The binder covers a stretch of beta strands and adjoining loops, where hydrophobic side chains lie among charged ones, on an anti-anti-sigma regulatory factor from Methylogaea oryzae. Every structure and every effect on binding described here is predicted by computation, not measured.

The target sequence is: MGFIGRISKFESADKNTLFVRVHSRFDFRLQREFRAACHVRRYRRYVIDLGGIDCIDSAALGMLMLLYRHAGEDRRAIALIQCGSEVLEILRIARFGQFFEIAGLDAPGERSEDRSLCFAV

The binder, a nanobody and our first lead, starts as: QVQLVESGGGLVQAGGSLRLSCAASGFTDPILYVAWYRQAPGKEREWVAAIFIEPGSTKYADSVKGRFTISRDNAKNTVYLQMNSLKPEDTAVYYCYVLSDSLYWGQGTQVTVSA

This is the structural model for those sequences.
């Protein structure tokens, strides 16, 4: 049994995080559905699962940028996860790491303290 | 301070097993998602497996389904990747990505599978 729409969503238990999965082509045809899923209210955090897509176009990149604006233009507010290699390459070329946290890229993170623990305590 | 320690890599024969660990500590915000990515020499990094802490679901790349299992020890804040029936094409550096208040990732652990 599948889902009716091309997008599914759920809120975290504390209602501060919205999880969204795009299940097929992430292109201009999803504009209304994506807005309906993500722009109903403002969440502290958005987690966008792109693991189910086989296609992403410039309209989809624009939809992500509109979400970035909606979320308050905070790079840490939106995470893109589950990206396949082709999607990662597109996001890398578009330099989306400056707007989003992207699992699978060498994007900046809070790793400095990890290296501090490499010295003996 | 946030700490992310990857371990468990090594050299193993085809058909063998390894268990990778991603130990996370110092997080003051909840961990939302943990994923393993891997990168073979000369190739793009690719997603392998993930666990969503809420609702607790797991997902796998087609190339590893049925062979790899991701799991979590909530008490230790550690995520494991059990890798069974290893193949030479599984040879790669494996990276742990942790999503909490920010996205964190390690330096990776080498897995080498000999024919």
């Amino acid at each position: 049994m599948g889902f009716i729409g091309r997008i599914s969503k759920f809120e975290s238990a504390d209602k501060n995080t919205l999880f969204v999965r795009v299940h097929s082509r992430f292109d201009f045809r999803l504009q209304r559905e994506f807005r309906a899923a993500c722009h109903v209210r403002r969440y502290r955090r958005y987690v966008i699962d792109l693991g189910g897509i086989d296609c992403i176009d410039s309209a989809a990149l624009g939809m992500l940028m509109l979400l970035y604006r909606h979320a308050g233009e905070d790079r840490r507010a939106i995470a893109l996860i589950q990206c396949g290699s082709e999607v990662l390459e597109i996001l890398r070329i578009a330099r989306f790491g400056q707007f989003f946290e992207i699992a699978g890229l060498d994007a900046p993170g809070e790793r400095s303290e990890d290296r501090s623990l490499c010295f003996a305590v | 301070q946030v700490q992310l320690v990857e371990s468990g890599g090594g050299l193993v024969q085809a058909g063998g097993s390894l268990r990778l660990s991603c130990a996370a500590s110092g997080f003051t915000d909840p961990i939302l998602y943990v994923a393993w990515y891997r990168q073979a020499p000369g190739k793009e990094r690719e997603w392998v497996a993930a666990i969503f802490i809420e609702p607790g679901s797991t997902k796998y790349a087609d190339s590893v389904k049925g062979r790899f299992t991701i799991s979590r020890d909530n008490a230790k804040n550690t995520v494991y990747l059990q890798m069974n029936s290893l193949k030479p094409e599984d040879t790669a550096v494996y990276y742990c990505y942790v999503l909490s208040d920010s996205l964190y990732w390690g330096q990776g652990t080498q897995v080498t599978v000999s024919a």

Numbering runs sequentially along each chain, without an antibody scheme. Substitutions are always in the binder, and the residues they contact are always the target's.

Q: In CDR3, Y97 lies against target A103 and G104 and hydrogen-bonds to the L105 backbone. Binder L103 touches target E101, I102 and A103, its backbone bonding to E101. What do Y97->N and L103->I do?

A: The variant ranks far worse, with no reliable pose. A smaller side chain and a differently branched one may fit this target loop poorly, but their effects cannot be separated.

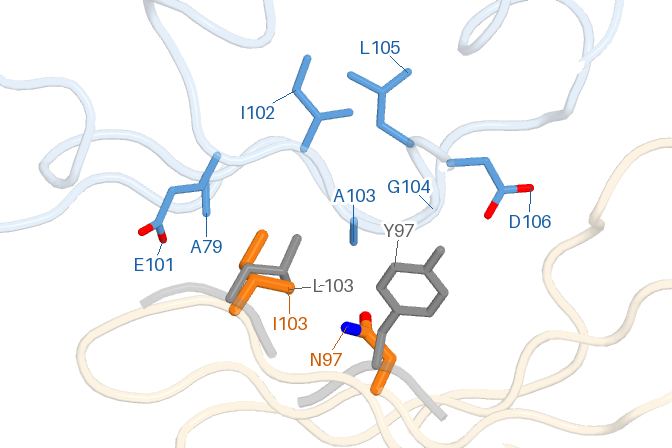
Y97->N and L103->I near target E101, A103 and G104, with old side chains gray, new ones orange and target residues blue. Here and below, any dashes link polar atoms that lie close in one sampled model; only those that persist from model to model count as bonds in the text.

Q: Binder L99, also in CDR3, rests on target R45, V47 and A79, while L103 lies along target E101 to A103. How do L99->W and L103->K fare?

A: Predicted affinity falls sharply, and the model cannot place the binder with confidence. Tryptophan may be too large for this spot, or lysine a poor replacement for nonpolar packing.

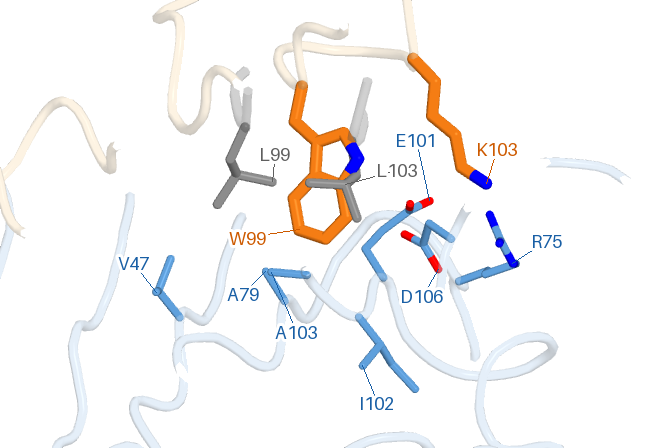
L99->W and L103->K near target V47, A79 and E101.

Q: Y33 in CDR1 contacts target I81 and hydrogen-bonds to Q82. In CDR2, E54 touches target S12 and bonds to the A13 backbone, and K59 forms a salt bridge with D49 close to R21. What about Y33->H, E54->T and K59->Q?

A: Predicted binding is greatly reduced, and no dependable complex emerges. Disturbing several polar contacts together could explain it.

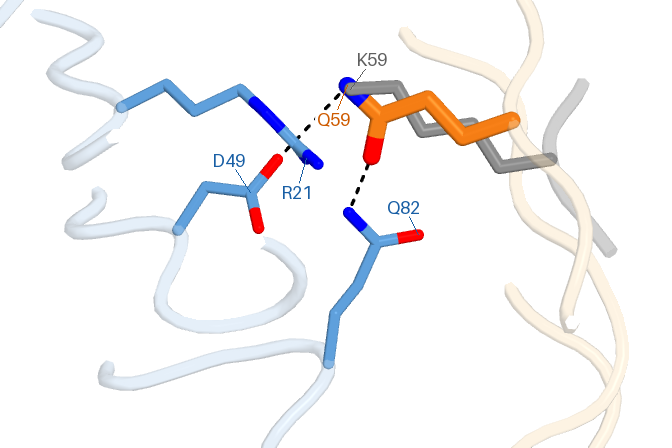
K59->Q near target R21, D49 and Q82.

Q: In CDR2, F52 sits on target I81 and Q82, and P55 has no lasting contact. Binder Y97 lies on target A103 and G104. What follows from F52->Y, P55->M and Y97->P?

A: This design ranks far better and becomes the current lead. The pose shifts: Y52 keeps I81 and hydrogen-bonds to target D49, M55 covers target F10 and F19, and binder E54 also reaches F10. P97 makes no regular contact, and framework Y37 loses its bond to the target Q82 backbone. Covering the aromatic patch plausibly outweighs the losses, though no substitution is tested alone.

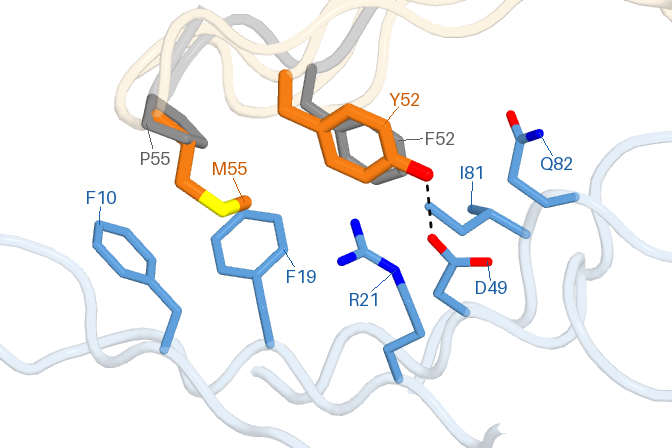
F52->Y and P55->M near target F10, F19, D49 and I81.

Q: In CDR1, P30 grazes target D14, L32 rests on F19, and Y33 holds I81 and Q82. Where do P30->A, L32->F and Y33->V take us?

A: The variant underperforms badly in silico, lacking a credible pose. Valine cannot supply tyrosine's hydrogen bond, which may matter, as may the extra bulk at binder position 32.

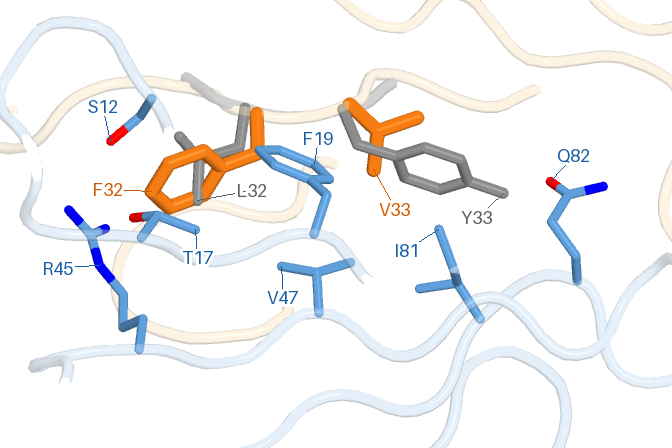
L32->F and Y33->V, superimposed, near target F19, I81 and Q82.

Q: Binder L32 touches target F19, Y33 touches I81 and Q82, L99 touches V47 and A79, and L103 meets E101 and A103. What happens with L32->W, Y33->L, L99->F and L103->F?

A: Predicted affinity drops steeply, and the binding position becomes uncertain. Rings in place of the leucines may crowd the interface, while binder position 33 again loses its hydroxyl.

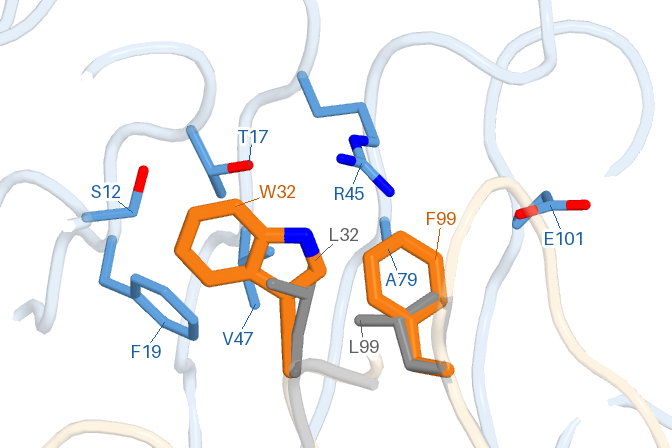
L32->W and L99->F, superimposed, near target F19, V47 and A79.

Q: Binder P30 brushes target D14, Y52 contacts D49 and I81, K59 is near R21, and the backbone of S100 in CDR3 bonds to target R45. How about P30->E, Y52->H, K59->R and S100->F?

A: It ranks far worse, without a trustworthy pose. Histidine offers less hydrophobic surface to I81, and arginine keeps a positive charge beside R21, but the cause is unresolved.

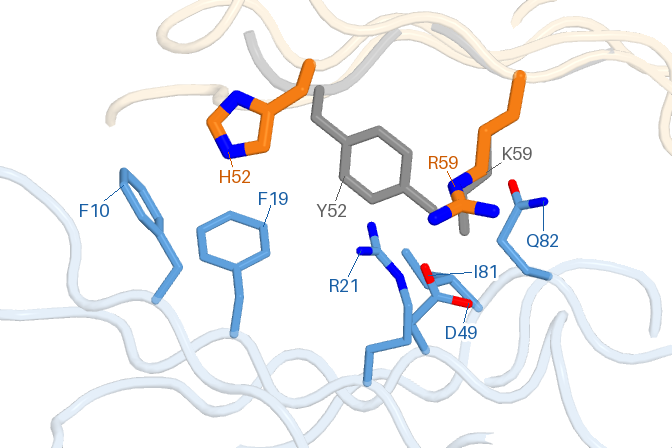
Y52->H and K59->R, superimposed, near target R21, D49 and I81.

Q: Binder Y52 bonds to target D49 and rests on I81. L103 lies on target A103, with a backbone bond to E101. What comes of Y52->F and L103->S?

A: Predicted binding is much reduced, and no pose stands out. Removing a hydroxyl and a leucine's packing together may be more than this particular lead tolerates.

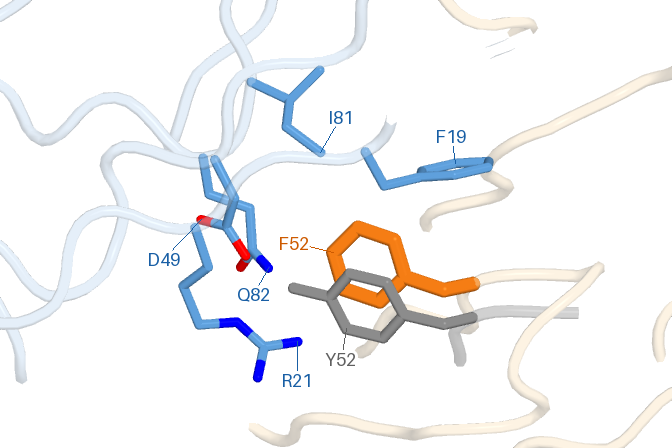
Y52->F near target F19, D49 and I81.

Q: Binder L32 contacts target F19, E54 contacts F10, S12 and A13, and L103 contacts E101 and A103. What is the effect of L32->K, E54->Y and L103->N?

A: The design falls far down the ranking and cannot be placed reliably. A charge against F19 could be costly, and so could a ring beside the A13 loop.

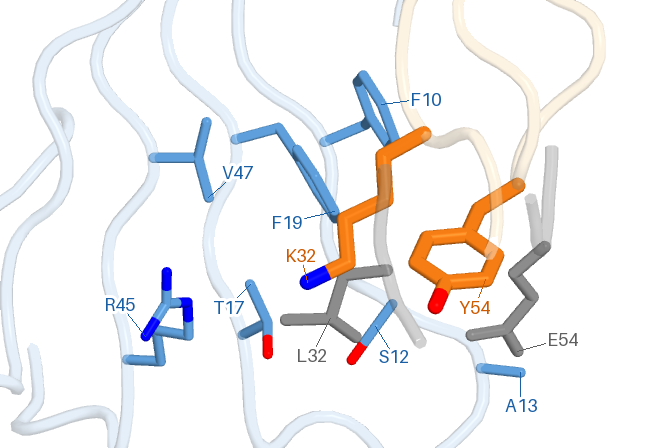
L32->K and E54->Y near target F10, A13 and F19.

Q: Binder P30 skims target D14, Y52 meets D49 and I81, M55 covers F10 and F19, and L99 sits on V47 and A79. What do we get from P30->S, Y52->F, M55->E and L99->I?

A: Predicted affinity rises, and all four substitutions pass into the current lead. F52 lies against target F19, R21 and I81, while E55 retains F10 and forms a salt bridge with R21. I99 touches target R45 and V47, S30 has no persistent partner, and binder Y37 regains its bond to Q82. The salt bridge may make up for the lost tyrosine bond. Y52->F also appeared in round 8, so its companions evidently matter.

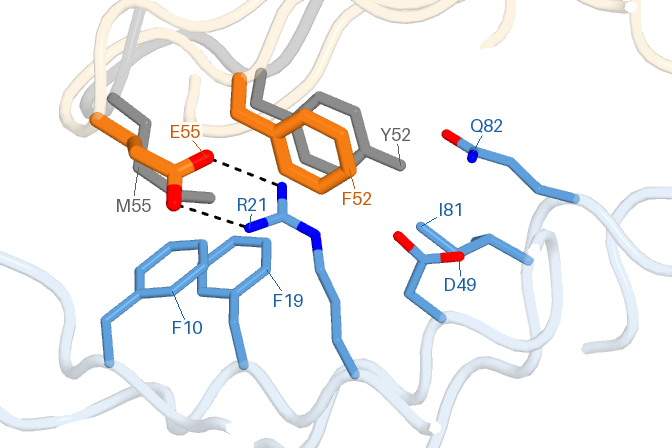
Y52->F and M55->E near target F10, F19, R21 and I81.

Q: Binder F52 now touches target F19, R21 and I81. In CDR3, S100 grazes target R45, S102 bonds to E101, and L103 meets E101 and A103. How do F52->L, S100->T, S102->G and L103->F compare?

A: They underperform heavily in silico, leaving no convincing pose. Leucine may cover less than the ring does, and glycine may loosen CDR3.

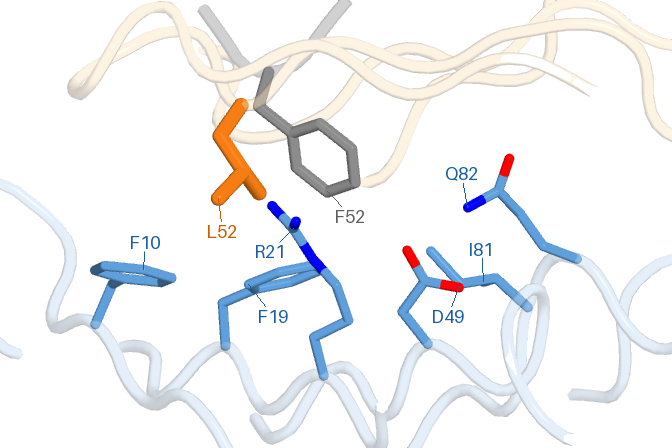
F52->L near target F19, R21 and I81.

Q: Binder P97 has no stable contact, and L103 rests on target E101 and A103, bonding to E101 through its backbone. What happens with P97->Y and L103->S?

A: Predicted binding is improved, and the current lead takes both. Y97 lies on target I81 and A103, and S103 hydrogen-bonds to target R45 and E101, although binder S102 loses its bond to E101. Tyrosine perhaps takes over the packing on A103, letting a small polar residue suit the charged neighbors. That would fit round 8, where L103->S came with proline still at 97.

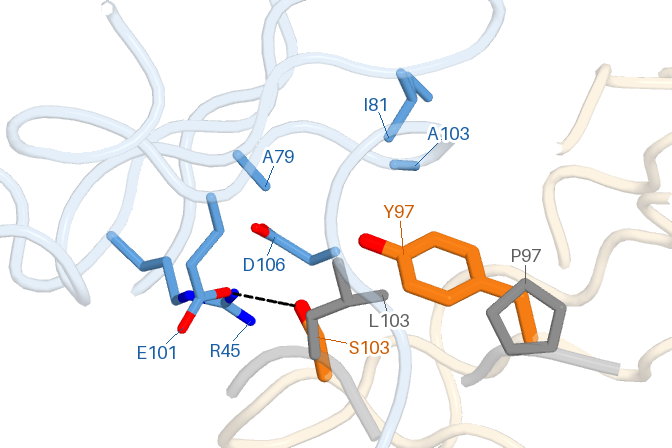
P97->Y and L103->S near target R45, I81, E101 and A103.

Q: Binder I99 contacts target V47, and S103 bonds to target R45 and E101. What about I99->L and S103->M?

A: The variant ranks worse. L99 still touches V47, but M103 merely rests against E101 without the hydrogen bonds, making their loss the likelier cause.

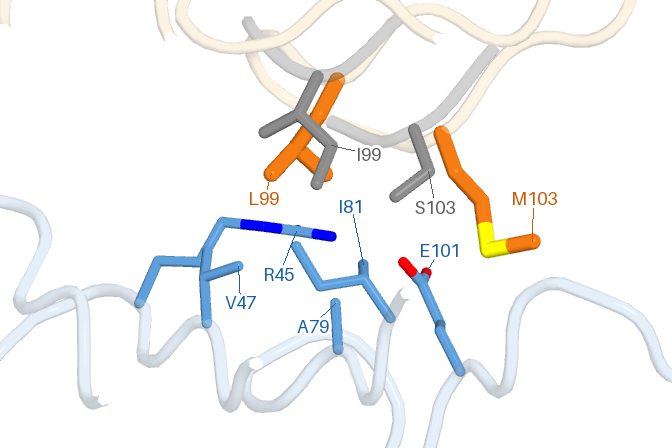
I99->L and S103->M near target R45, V47 and E101.

Q: Binder F52 spans target F10, F19, I81 and Q82, Y97 covers I81 and A103, and S103 bonds to R45 and E101. What results from F52->N, Y97->F and S103->E?

A: Predicted affinity falls a long way, and the pose is left undetermined. Asparagine seems ill suited to the hydrophobic patch, and the new glutamate may repel target E101.

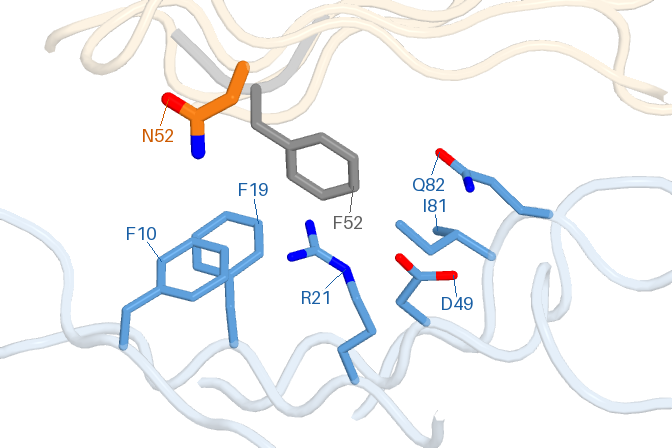
F52->N, superimposed, near target F10, F19 and I81.

Q: Binder E54 touches target S12 and bonds to the A13 backbone, while D101 in CDR3 only brushes target R45. How do E54->D and D101->E turn out?

A: Predicted binding is essentially unchanged, and the current lead stays. D54 reproduces the old contacts, and the binder's new E101 remains peripheral. Either acid length appears acceptable at these positions.

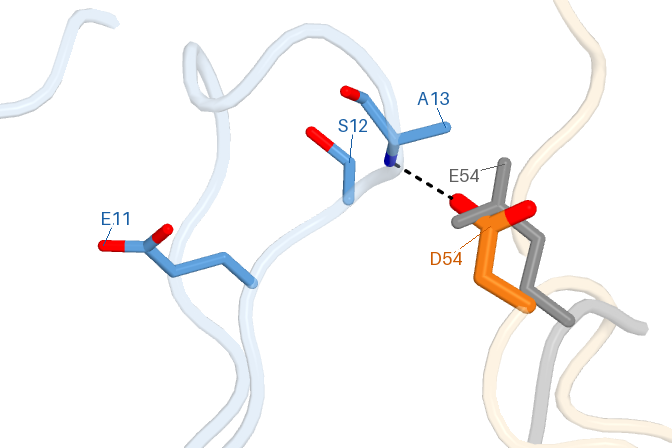
E54->D near target E11, S12 and A13.

Q: A50 in CDR2 grazes target Q82, F52 covers F10, F19, I81 and Q82, I99 meets V47, and S103 bonds to R45 and E101. What do A50->M, F52->H, I99->F and S103->G bring?

A: The design ranks far worse, with no well-supported pose. Added bulk, a more polar ring and a missing hydroxyl are all possible causes.

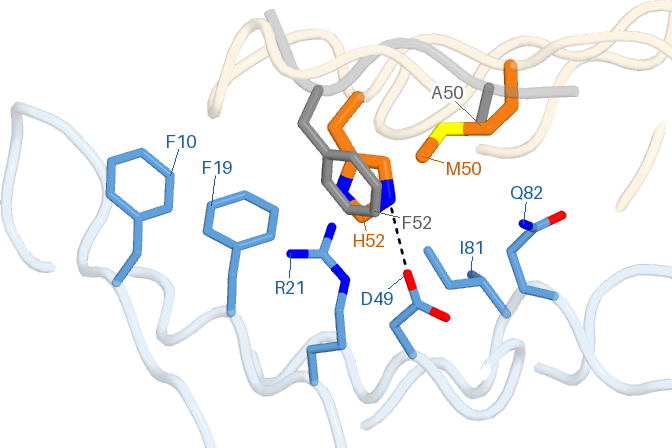
A50->M and F52->H near target F19, I81 and Q82.

Q: Binder Y33 lies on target F19 and I81 and bonds to Q82, Y97 touches I81 and A103, and I99 touches V47. What follows from Y33->W, Y97->W and I99->F?

A: Predicted binding is sharply reduced, and the binder moves to another surface. W33 contacts target S58, L61, M65 and F96, W97 meets S58 and A59, and F99 reaches M65, L66 and R69. The larger rings probably do not fit the original site.

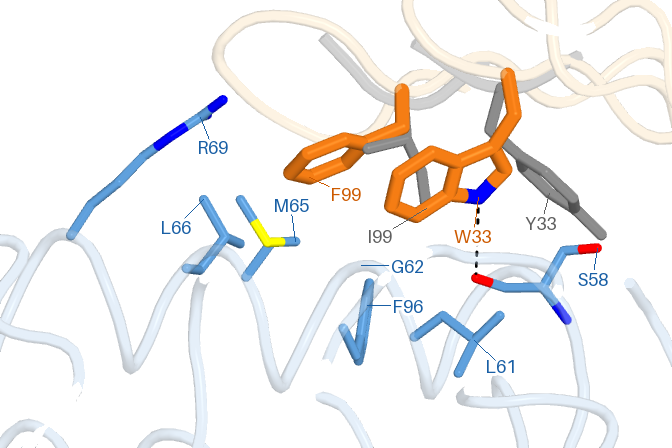
Y33->W and I99->F, superimposed, near target S58, M65 and F96.

Q: Binder Y33 contacts target F19, I81 and Q82, I99 contacts V47, and the S102 backbone bonds to target R45. Where do Y33->D, I99->K and S102->W leave us?

A: Far behind the current lead in silico, and without a reliable pose. Burying charges against hydrophobic target residues is a likely penalty.

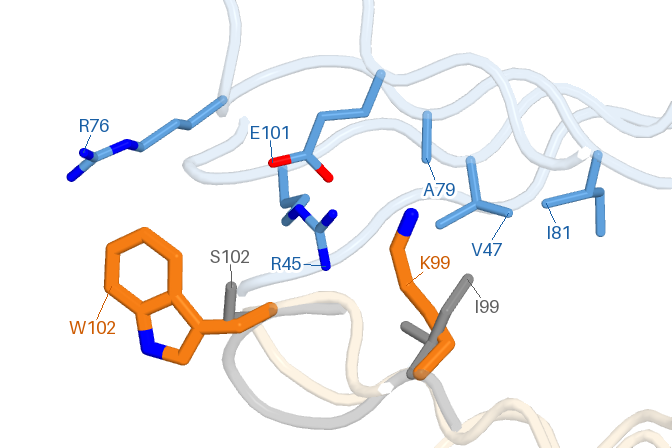
I99->K and S102->W, superimposed, near target R45, V47 and E101.

Q: Binder S100 skims target R45, the S102 backbone bonds to it, and S103 bonds to both it and target E101. What happens with S100->W, S102->T and S103->G?

A: Predicted affinity falls steeply. W100 finds no lasting contact, T102 and G103 only brush target R45, E101 and their neighbors, and framework R45 of the binder leaves target G104. Losing the CDR3 hydrogen bonds probably contributes.

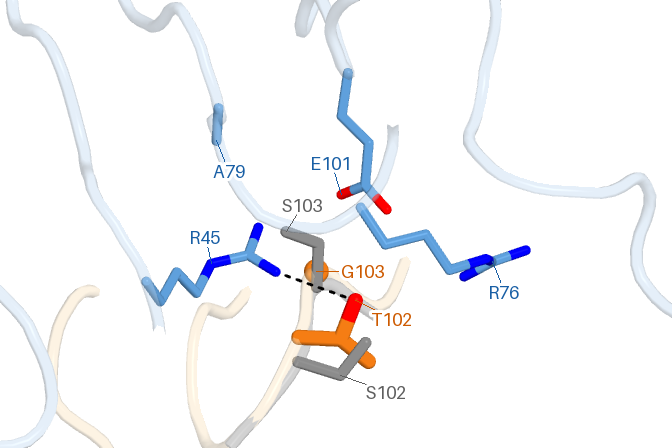
S102->T and S103->G near target R45, R76 and E101.

The best design overall comes from round 12. It ranks far better than the start, has a confidently modelled interface, and carries the net substitutions P30->S, P55->E, L99->I and L103->S.

Its sequence is: QVQLVESGGGLVQAGGSLRLSCAASGFTDSILYVAWYRQAPGKEREWVAAIFIEEGSTKYADSVKGRFTISRDNAKNTVYLQMNSLKPEDTAVYYCYVISDSSYWGQGTQVTVSA

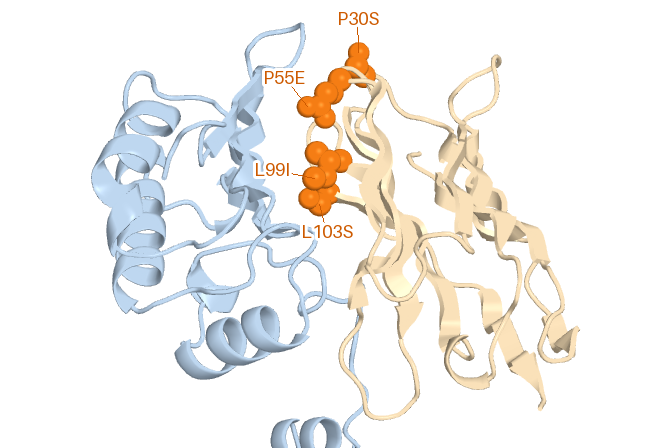
The final complex, with the target pale blue, the binder pale orange and side chains that differ from the start as orange spheres.

What does this target want? Because substitutions always come in groups, preferences at single positions remain inferences. The predictions favor hydrophobic cover for target F10, F19 and I81, supplied by binder L32, Y33, Y97 and phenylalanine or tyrosine at 52. Binder Y33 and framework Y37 hydrogen-bond to target Q82, and a medium aliphatic residue at 99 suits target V47.

Around that core, the predictions favor an acid at binder 54 for the target A13 backbone, glutamate at 55 for target R21, and serine at 103 for target R45 and E101, apparently best alongside Y97. They argue against large rings at binder 32 and 99, charges on the hydrophobic patch, replacing Y33, and smaller or more polar side chains at 52.